# Nanobody design against a mobile element protein

The target is a mobile element protein from Alphaproteobacteria.

Target sequence: MKQYAGIDVSLEYSSVCVVDADGCIVREAKVLSEPDALIAWFAEHGVAMERIGLEACPLSQWLYAGMTKADLAVELIETRHARAAFRTMPVKTDKKDARGIAQLMRLGWFRPVHCKSLPAQEVRALLTARKLIQGKLHDIE

Starting nanobody, numbered sequentially rather than by an antibody scheme: QVQLVESGGGLVQAGGSLRLSCAASGFTFSDTNMAWYRQAPGKEREWVAAINPDGSVTKYADSVKGRFTISRDNAKNTVYLQMNSLKPEDTAVYYCYVYVKRTYWGQGTQVTVSA

Backbone model:
Amino acid sequence: MKQYAGIDVSLEYSSVCVVDADGCIVREAKVLSEPDALIAWFAEHGVAMERIGLEACPLSQWLYAGMTKADLAVELIETRHARAAFRTMPVKTDKKDARGIAQLMRLGWFRPVHCKSLPAQEVRALLTARKLIQGKLHDIE
Amino acid sequence: QVQLVESGGGLVQAGGSLRLSCAASGFTFSDTNMAWYRQAPGKEREWVAAINPDGSVTKYADSVKGRFTISRDNAKNTVYLQMNSLKPEDTAVYYCYVYVKRTYWGQGTQVTVSA
């Protein structure tokens, strides 16, 4: 059973939301904003996450490093690019909270942050969707 | 638009102290979490310390707890890192960090701790 999580980090506590493949909320929690606390919480959850979205924040590289070392499927993301795509698609999950991040992980609508040079139109899924739509219009014309 | 300018780095002997400053502009500083990161030669950039908007909550990497203190002055839009009991292992470029809709880094300031 595929499950996806989003983490909205604050300095003291992080909001965690887990959704299933249909986008239904499975669990929500507040967890101390520390690697060991997040690792323990996901271990107690008992179902491995297909993807865990961690939005860039002052703590995010520290949390990401610890969670990755514990073999959690965490992705460090910036959601600005995905929010621009939301304006062109009928998805109402553009809020910057744990629920919105979990939905982005479920839908695959994100780009991992490796360095700051995002978003140079490198959202492959969204560009592919645009190309298919444009190609269909061209074929009809 | 967002600018972060670090200063206060330099050469210091082991056991010494330095105070780093980061002057910030282009965003509402008093509403924003701030952090310090560092990158030693040949190593990945690592988190050092973070502070919340009103300064009431601070967090530190285990390697610096008890030696480093993060603070902020919201009237001056400046975040500080007081580094005491410096060790050669603290030798790195120190970066100020903020996330305001995306990640911003300062240019960095070099700290070199000699044995």
């Amino acid at each position: 059973m595929k499950q996806y999580a989003g983490i909205d980090v604050s300095l003291e506590y992080s909001s965690v939301c887990v959704v299933d493949a249909d986008g239904c909320i499975v669990r929500e929690a507040k967890v101390l904003s520390e690697p060991d606390a997040l690792i323990a919480w996901f271990a107690e959850h008992g179902v491995a996450m297909e993807r865990i979205g961690l939005e860039a924040c002052p703590l995010s590289q520290w949390l990401y490093a610890g969670m990755t070392k514990a073999d959690l499927a965490v992705e460090l993301i910036e959601t600005r690019h995905a929010r621009a795509a939301f304006r062109t698609m009928p998805v109402k999950t553009d809020k910057k909270d744990a629920r919105g991040i979990a939905q982005l992980m479920r839908l695959g609508w994100f780009r991992p942050v490796h360095c700051k040079s995002l978003p140079a139109q490198e959202v492959r899924a969204l560009l592919t969707a645009r190309k298919l739509i444009q190609g269909k219009l061209h074929d009809i014309e | 638009q967002v600018q972060l300018v670090e200063s206060g780095g330099g050469l210091v002997q082991a056991g010494g102290s330095l105070r780093l400053s980061c002057a910030a502009s282009g965003f509402t500083f008093s509403d924003t979490n701030m952090a310090w990161y560092r990158q030693a030669p040949g190593k990945e950039r690592e988190w050092v310390a973070a502070i919340n908007p009103d300064g009431s909550v601070t967090k530190y990497a285990d390697s610096v707890k008890g030696r480093f203190t993060i603070s902020r002055d919201n009237a001056k839009n400046t975040v500080y890192l007081q580094m005491n009991s410096l060790k050669p292992e603290d030798t790195a470029v120190y970066y100020c960090y903020v996330y305001v809709k995306r990640t911003y880094w300062g240019q960095g300031t070099q700290v070199t701790v000699s044995a």

All structures and outcomes here are model predictions, untested by experiment.

## Lys59 to Tyr

The binder's Lys59, in CDR2, forms a salt bridge with the target's Glu34 and packs against its Leu59. Does tyrosine here raise, lower or preserve predicted binding?

It lowers it, and no reliable pose emerges. Tyrosine cannot form the salt bridge, a likely cause. The starting design remains the template, the best design so far, on which each step builds.

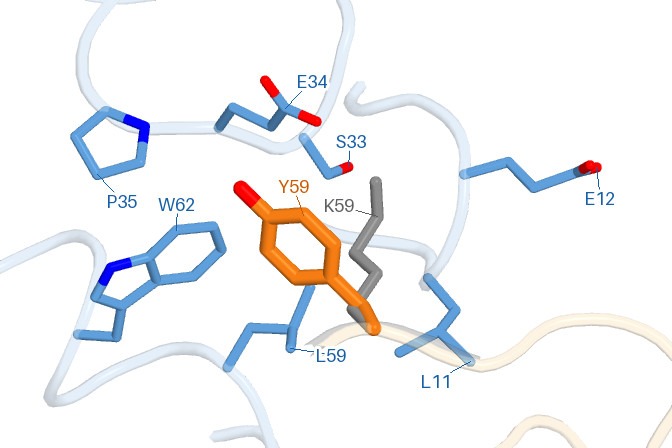
Lys59 to Tyr near the target's Glu34, Leu59 and Trp62, with the old side chain gray, the new one orange and target residues blue. In every panel, a dashed line is a polar contact in that particular model; the description keeps to bonds found in a majority of the models.

## Ala50 to Pro

The binder's Ala50, in CDR2, rests against the target's Leu11. What is proline likely to do to binding?

Likely diminish it. The model cannot place this variant with confidence. Proline restricts the backbone and lacks an amide hydrogen, so it may distort this strand. Ala50 stays.

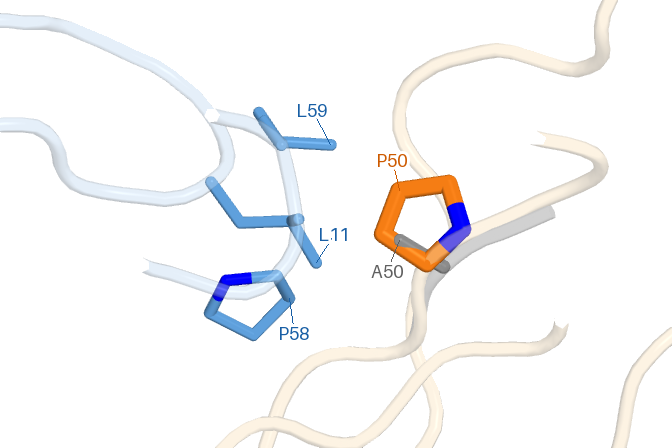
Ala50 to Pro beside the target's Leu11, Pro58 and Leu59.

## Asn33 to Ile, Val57 to Phe, Tyr99 to Phe, Arg102 to Trp

The binder's Asn33 (CDR1) touches the target's Pro58, Val57 (CDR2) its Leu11 and Glu12, and Tyr99 (CDR3) its Ala56 and Glu78. Arg102 (CDR3) lies near the target's similarly charged Arg80 and Lys116. How should this variant rank against the template in predicted binding?

Far below it, with no dependable pose. The added hydrophobic bulk may fit poorly, but no single change can be blamed. None is kept.

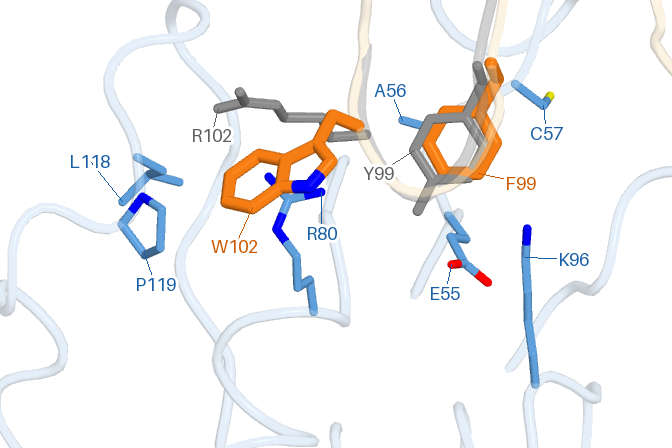
Tyr99 to Phe and Arg102 to Trp, with the target's Glu55, Ala56 and Arg80.

## Asn33 to Glu, Val57 to Ile

Again the binder's Asn33 starts against the target's Pro58, and Val57 against its Leu11 and Glu12. Do these changes raise, lower or preserve predicted binding?

They raise it greatly, giving a new template. Glu33 touches the target's Leu11 as well as Pro58, while Ile57 keeps valine's partners. The longer side chains may cover Leu11 better, though this step cannot divide the credit.

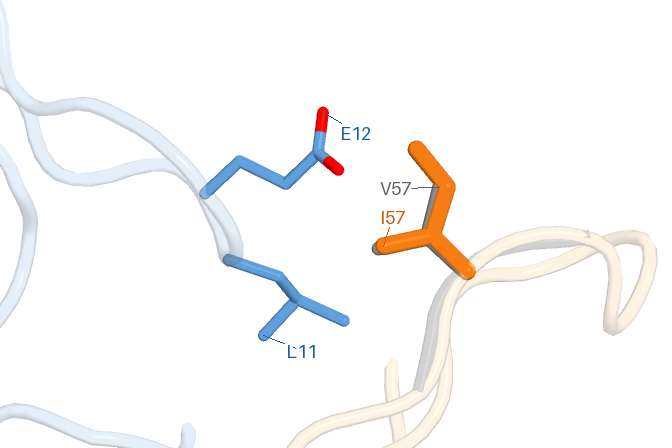
Val57 to Ile against the target's Leu11 and Glu12.

## Glu33 to Asp, Ile57 to Thr, Lys59 to Asp, Tyr97 to Ser

The binder's Glu33 and Ile57 both touch the target's Leu11. Lys59 bridges to the target's Glu34 and now hydrogen-bonds to its Leu11 backbone. Tyr97, in CDR3, packs on the target's Cys57 and Pro58 and bonds to the Cys57 backbone. What are these changes likely to do to binding?

Likely diminish it sharply, and no credible pose remains. Asp59 would face a like charge and Ser97 loses the ring, both plausible causes. The template stands.

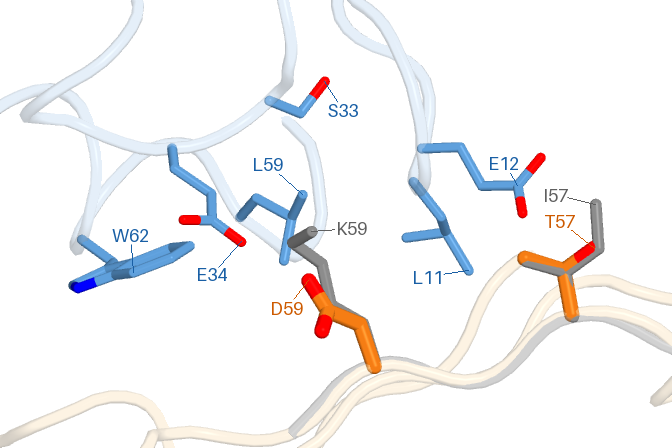
Lys59 to Asp and Ile57 to Thr near the target's Leu11, Glu12 and Glu34.

## Ile51 to Thr, Pro53 to Ser, Ile57 to Thr, Tyr99 to Glu

In CDR2, Ile51 grazes the target's Leu11, Pro53 has no lasting contact, and Ile57 meets its Leu11 and Glu12. The binder's Tyr99 packs on the target's Ala56 and Glu78 and bonds to its Thr79 backbone. Where should this variant rank in predicted binding?

Above the template, which it replaces. The changed CDR2 positions keep their contacts. Glu99 packs on the target's Ala56 and Thr79, bonding to both the backbone and side chain of Thr79, and the binder's Lys101 gains a backbone-to-backbone hydrogen bond with the target's Arg80. Better seating of CDR3 may explain the gain, although no change is isolated.

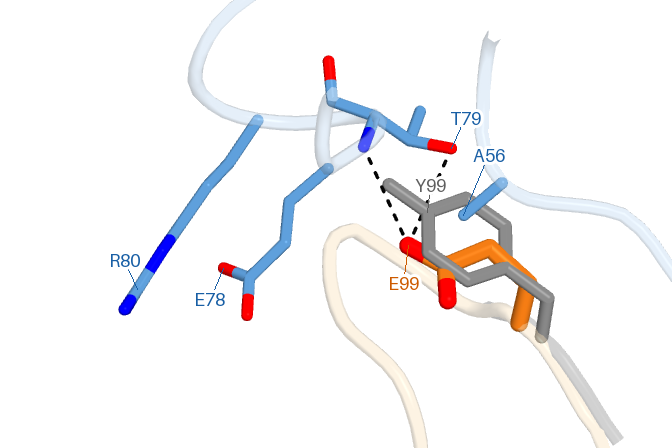
Tyr99 to Glu beside the target's Ala56, Glu78, Thr79 and Arg80.

## Glu33 to Phe, Thr51 to Ala, Thr57 to Leu, Arg102 to Ser

The binder's Glu33 touches the target's Pro58, Thr51 brushes its Leu11, Thr57 meets its Leu11 and Glu12, and Arg102 sits near its Arg80. Is predicted binding raised, lowered or preserved?

It is lowered steeply, and the pose becomes uncertain. Trading the acid at 33 for a large ring is one suspect among several. The changes are dropped.

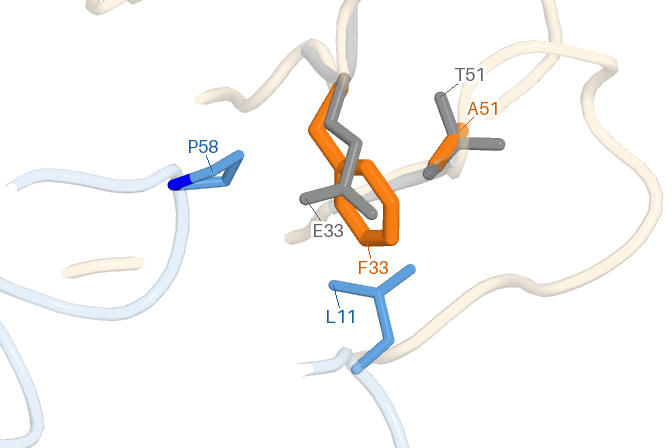
Glu33 to Phe and Thr51 to Ala near the target's Leu11 and Pro58.

## Glu99 to Leu, Lys101 to Tyr

The binder's Glu99 touches the target's Ala56 and bonds to its Thr79, while Lys101 pairs backbones with its Arg80. What is the likely effect on binding?

A large loss, so the template stays. Leu99 retains only Ala56, and Tyr101 leans on Arg80 without the backbone bond. The binder's Tyr97 gains a hydrogen bond to the target's Ser60, but that apparently cannot offset the lost polar contacts.

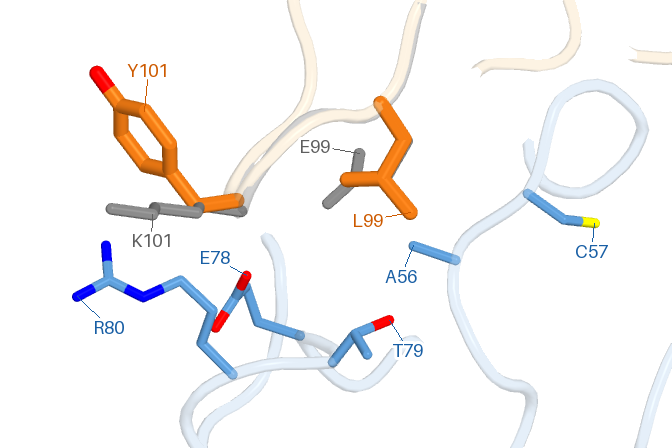
Glu99 to Leu and Lys101 to Tyr with the target's Ala56, Thr79 and Arg80.

## Glu33 to Lys

The binder's Glu33 lies against the target's Pro58. How should a charge reversal here rank in predicted binding?

Far below the template, without a trustworthy pose. This position seems to favor an acid, although Glu33 has no salt bridge to explain why. It is retained.

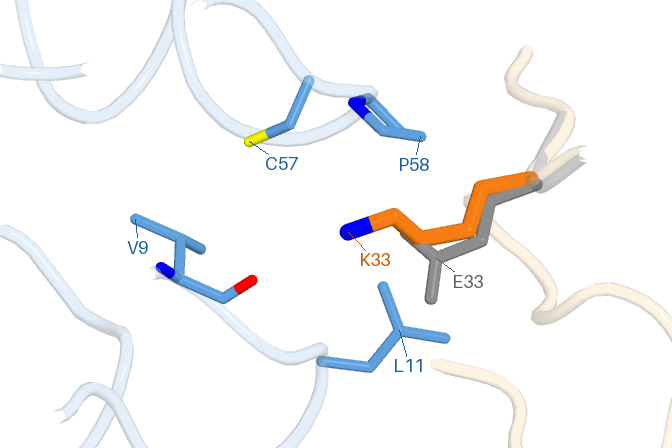
Glu33 to Lys near the target's Leu11, Cys57 and Pro58.

## Lys101 to Ser

The binder's Lys101 holds the target's Arg80 through its backbone. Does serine raise, lower or preserve predicted binding?

It raises it, and Ser101 joins the template. The backbone bond survives, while the binder's Glu99 now simply packs on the target's Ala56. Removing a long, positive side chain near an arginine may ease repulsion and crowding.

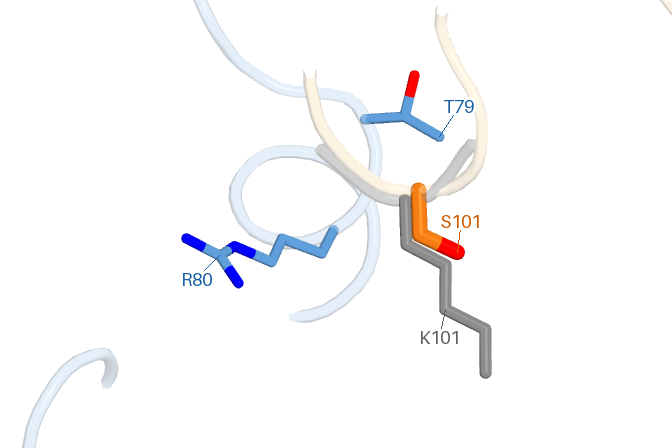
Lys101 to Ser beside the target's Thr79 and Arg80.

## Thr57 to Ser, Tyr97 to Ser, Glu99 to Ile, Ser101 to His

The binder's Thr57 meets the target's Leu11 and Glu12, Tyr97 its Cys57 and Pro58, Glu99 its Ala56, and Ser101 its Arg80 backbone. What is likely to happen to binding?

It likely falls a long way, and nothing is kept. Ile99 spreads over the target's Ala56, Cys57 and Pro58, and His101 contacts Arg80 without the backbone pairing. Ser57 and Ser97 only skim the target, so lost packing probably contributes.

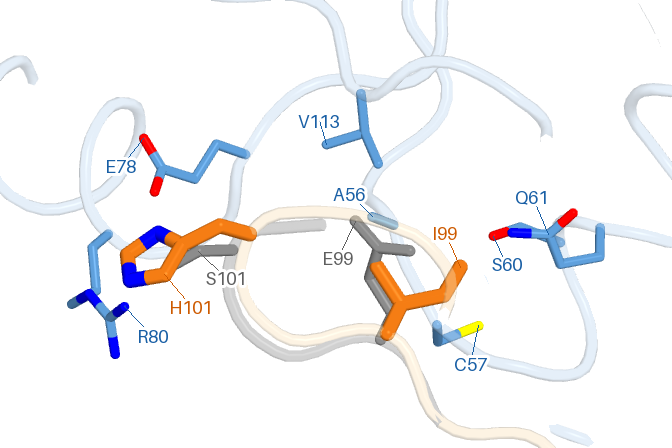
Glu99 to Ile and Ser101 to His with the target's Ala56, Cys57 and Arg80.

## Arg102 to Glu

The binder's Arg102 now just brushes the target's Glu78. Where should glutamate rank in predicted binding?

About level with the template, which keeps Arg102. Glu102 packs against the target's Arg80 and forms a salt bridge with it, and the binder's Glu99 regains contact with the target's Thr79. If the bridge is exposed, it may barely repay the cost of shedding water.

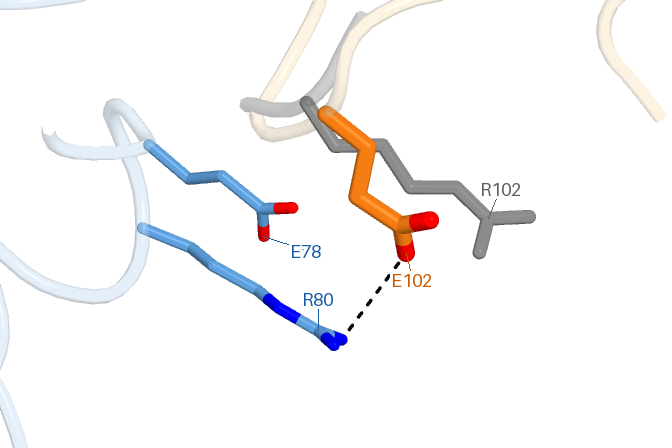
Arg102 to Glu near the target's Glu78 and Arg80.

## Ala35 to Gln, Tyr97 to Phe

The binder's Ala35 (CDR1) and Tyr97 both press on the target's Pro58, and Tyr97 bonds to its Cys57 backbone. Do these changes raise, lower or preserve predicted binding?

They lower it markedly, leaving no convincing pose. Glutamine may crowd Pro58, and phenylalanine lacks tyrosine's bonding hydroxyl. Either could be responsible, and neither is kept.

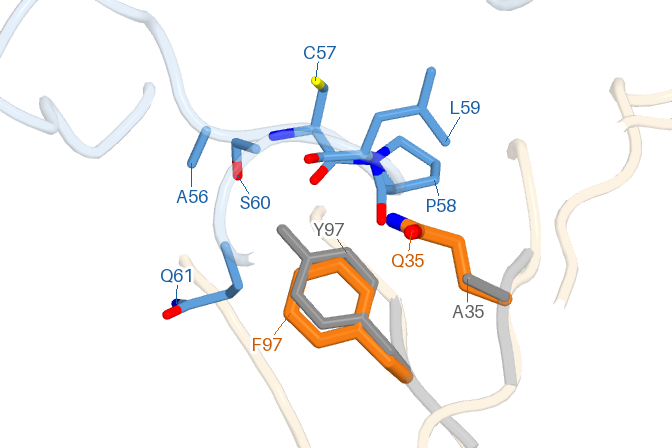
Tyr97 to Phe and Ala35 to Gln around the target's Cys57 and Pro58.

## Glu33 to Asn, Arg102 to Glu

The binder's Glu33 packs on the target's Pro58, and Arg102 grazes its Glu78. What is this pair likely to do to binding?

Likely diminish it greatly, so the template holds. Asn33 still touches Pro58, and Glu102 again bridges to the target's Arg80. Since Glu102 alone is about neutral, the loss points to position 33, where glutamate's charge or reach seems to matter.

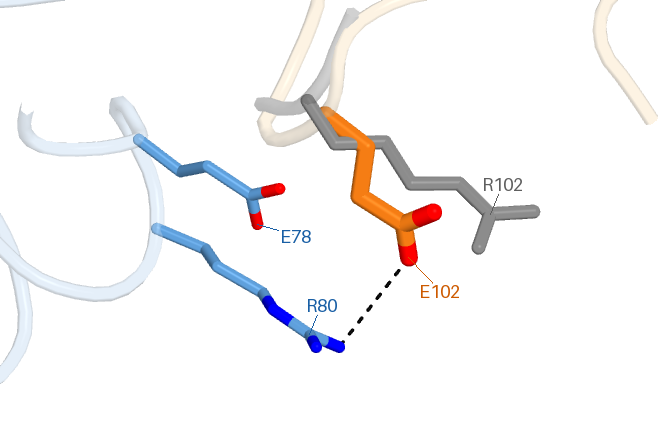
Arg102 to Glu with the target's Glu78 and Arg80.

## Glu33 to Asn, Glu99 to Tyr, Ser101 to Tyr, Arg102 to Glu

In the template, Glu33 touches the target's Pro58, Glu99 its Ala56, Ser101 its Arg80 backbone and Arg102, lightly, its Glu78. How should this variant rank in predicted binding?

Far below, and it is set aside. Tyr99 hydrogen-bonds to the target's Glu55 and Thr79, and Glu102 bridges to Arg80, but Tyr101 loses the backbone pairing. The added contacts apparently cannot rescue a design lacking Glu33.

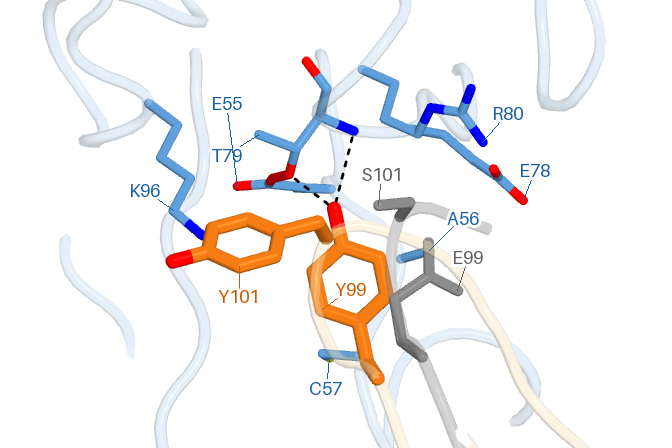
Glu99 to Tyr and Ser101 to Tyr near the target's Glu55, Thr79 and Arg80.

## Asn52 to Tyr, Lys59 to Asp, Ser101 to Arg, Thr103 to Met

The binder's Asn52 (CDR2) and Thr103 (CDR3) graze the target's Leu11 and Ala56, respectively. Lys59 bridges to its Glu34, and Ser101 bonds to its Arg80. Is predicted binding raised, lowered or preserved?

It is lowered heavily, and the template stays. The binder docks differently: Tyr52 and Asp59 bond to the target's Trp109, Met103 touches its Pro90, and Arg101 finds no stable partner. Reversing the charge opposite Glu34 may disfavor the original site.

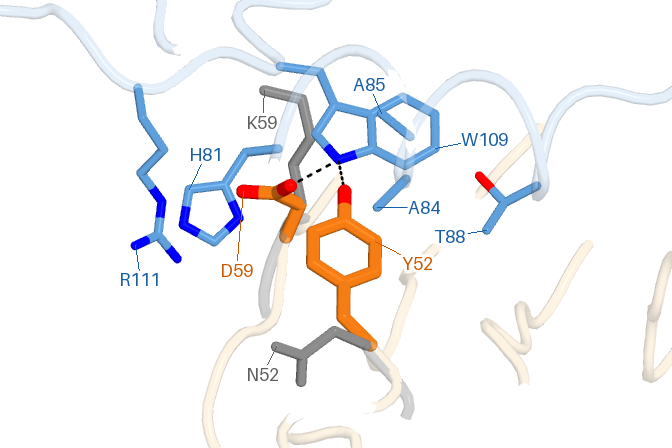
Lys59 to Asp and Asn52 to Tyr with the target's Ala84, Ala85 and Trp109.

## Glu33 to Asn, Glu99 to Tyr, Ser101 to Phe, Arg102 to Glu

As before, these binder positions meet the target's Pro58, Ala56, Arg80 and Glu78, in that order. What is the likely effect on binding?

A steep drop, and the changes are discarded. Tyr99 bonds to the target's Thr79, but Phe101 makes only glancing contacts and Glu102 has no steady partner. Losing Glu33 and the backbone bond to Arg80 probably both count.

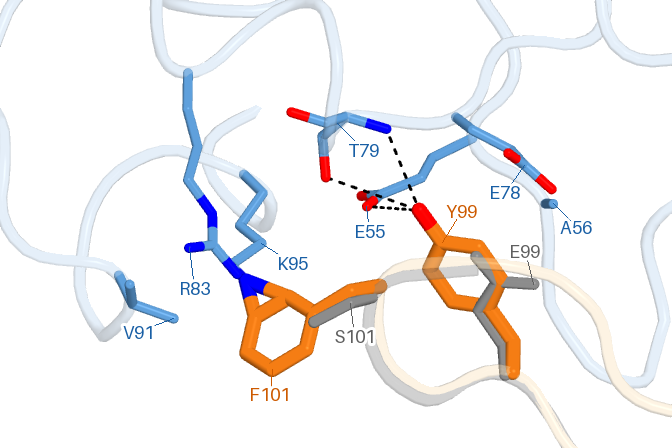
Glu99 to Tyr and Ser101 to Phe near the target's Ala56, Glu78 and Thr79.

## Asn52 to Gln, Thr57 to Asp, Lys59 to Ile, Tyr97 to Thr

The binder's Asn52 and Thr57 lie by the target's Leu11, Lys59 bridges to its Glu34, and Tyr97 holds its Cys57 and Pro58. Where should this variant rank in predicted binding?

Far below the template. The pose shifts, with Gln52 and Asp57 engaging the target's Arg87, Ile59 packing on its His81, Ala84 and Ala85, and Thr97 left without a partner. Removing Lys59 and Tyr97 together probably unseats the binder.

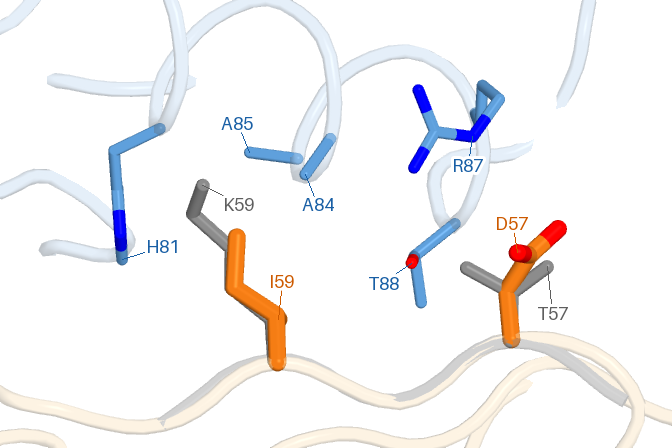
Lys59 to Ile and Thr57 to Asp with the target's His81, Ala84 and Arg87.

## What this target wants from a binder

The best design carries Glu33, Thr51, Ser53, Thr57, Glu99 and Ser101. Its modelled interface is confident, and its predicted binding far exceeds that of the start.

Final sequence: QVQLVESGGGLVQAGGSLRLSCAASGFTFSDTEMAWYRQAPGKEREWVAATNSDGSTTKYADSVKGRFTISRDNAKNTVYLQMNSLKPEDTAVYYCYVEVSRTYWGQGTQVTVSA

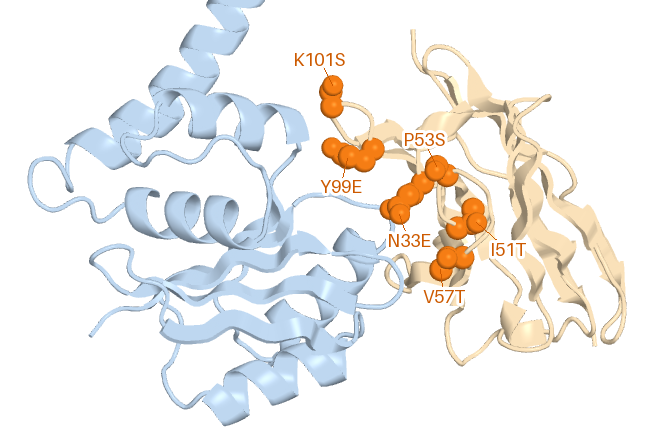
The final complex, with the target pale blue, the binder pale orange and side chains that differ from the start as orange spheres.

The predictions favor a binder that surrounds the target's Pro58 with Glu33, a small Ala35 and Tyr97, whose hydroxyl can bond to the neighboring backbone. In the framework, Tyr37 bonds to the Pro58 backbone, Tyr37 and Trp105 pack on the target's Gln61, and Trp47 covers its Leu59 and Trp62. These framework residues are never varied.

In CDR2, the predictions favor lysine at 59, pairing with the target's Glu34, and a modest beta-branched residue at 57, against its Leu11 and Glu12. In CDR3, they favor a small serine at 101 that keeps the backbone bond to the target's Arg80, and they accept glutamate at 99 and either charge at 102.

They argue against replacing Glu33 or Lys59, or putting proline at 50. Replacing Tyr97 or placing a ring at 101 also looks unfavorable, though that evidence comes only from combined changes. An extra contact is not enough by itself to improve predicted binding.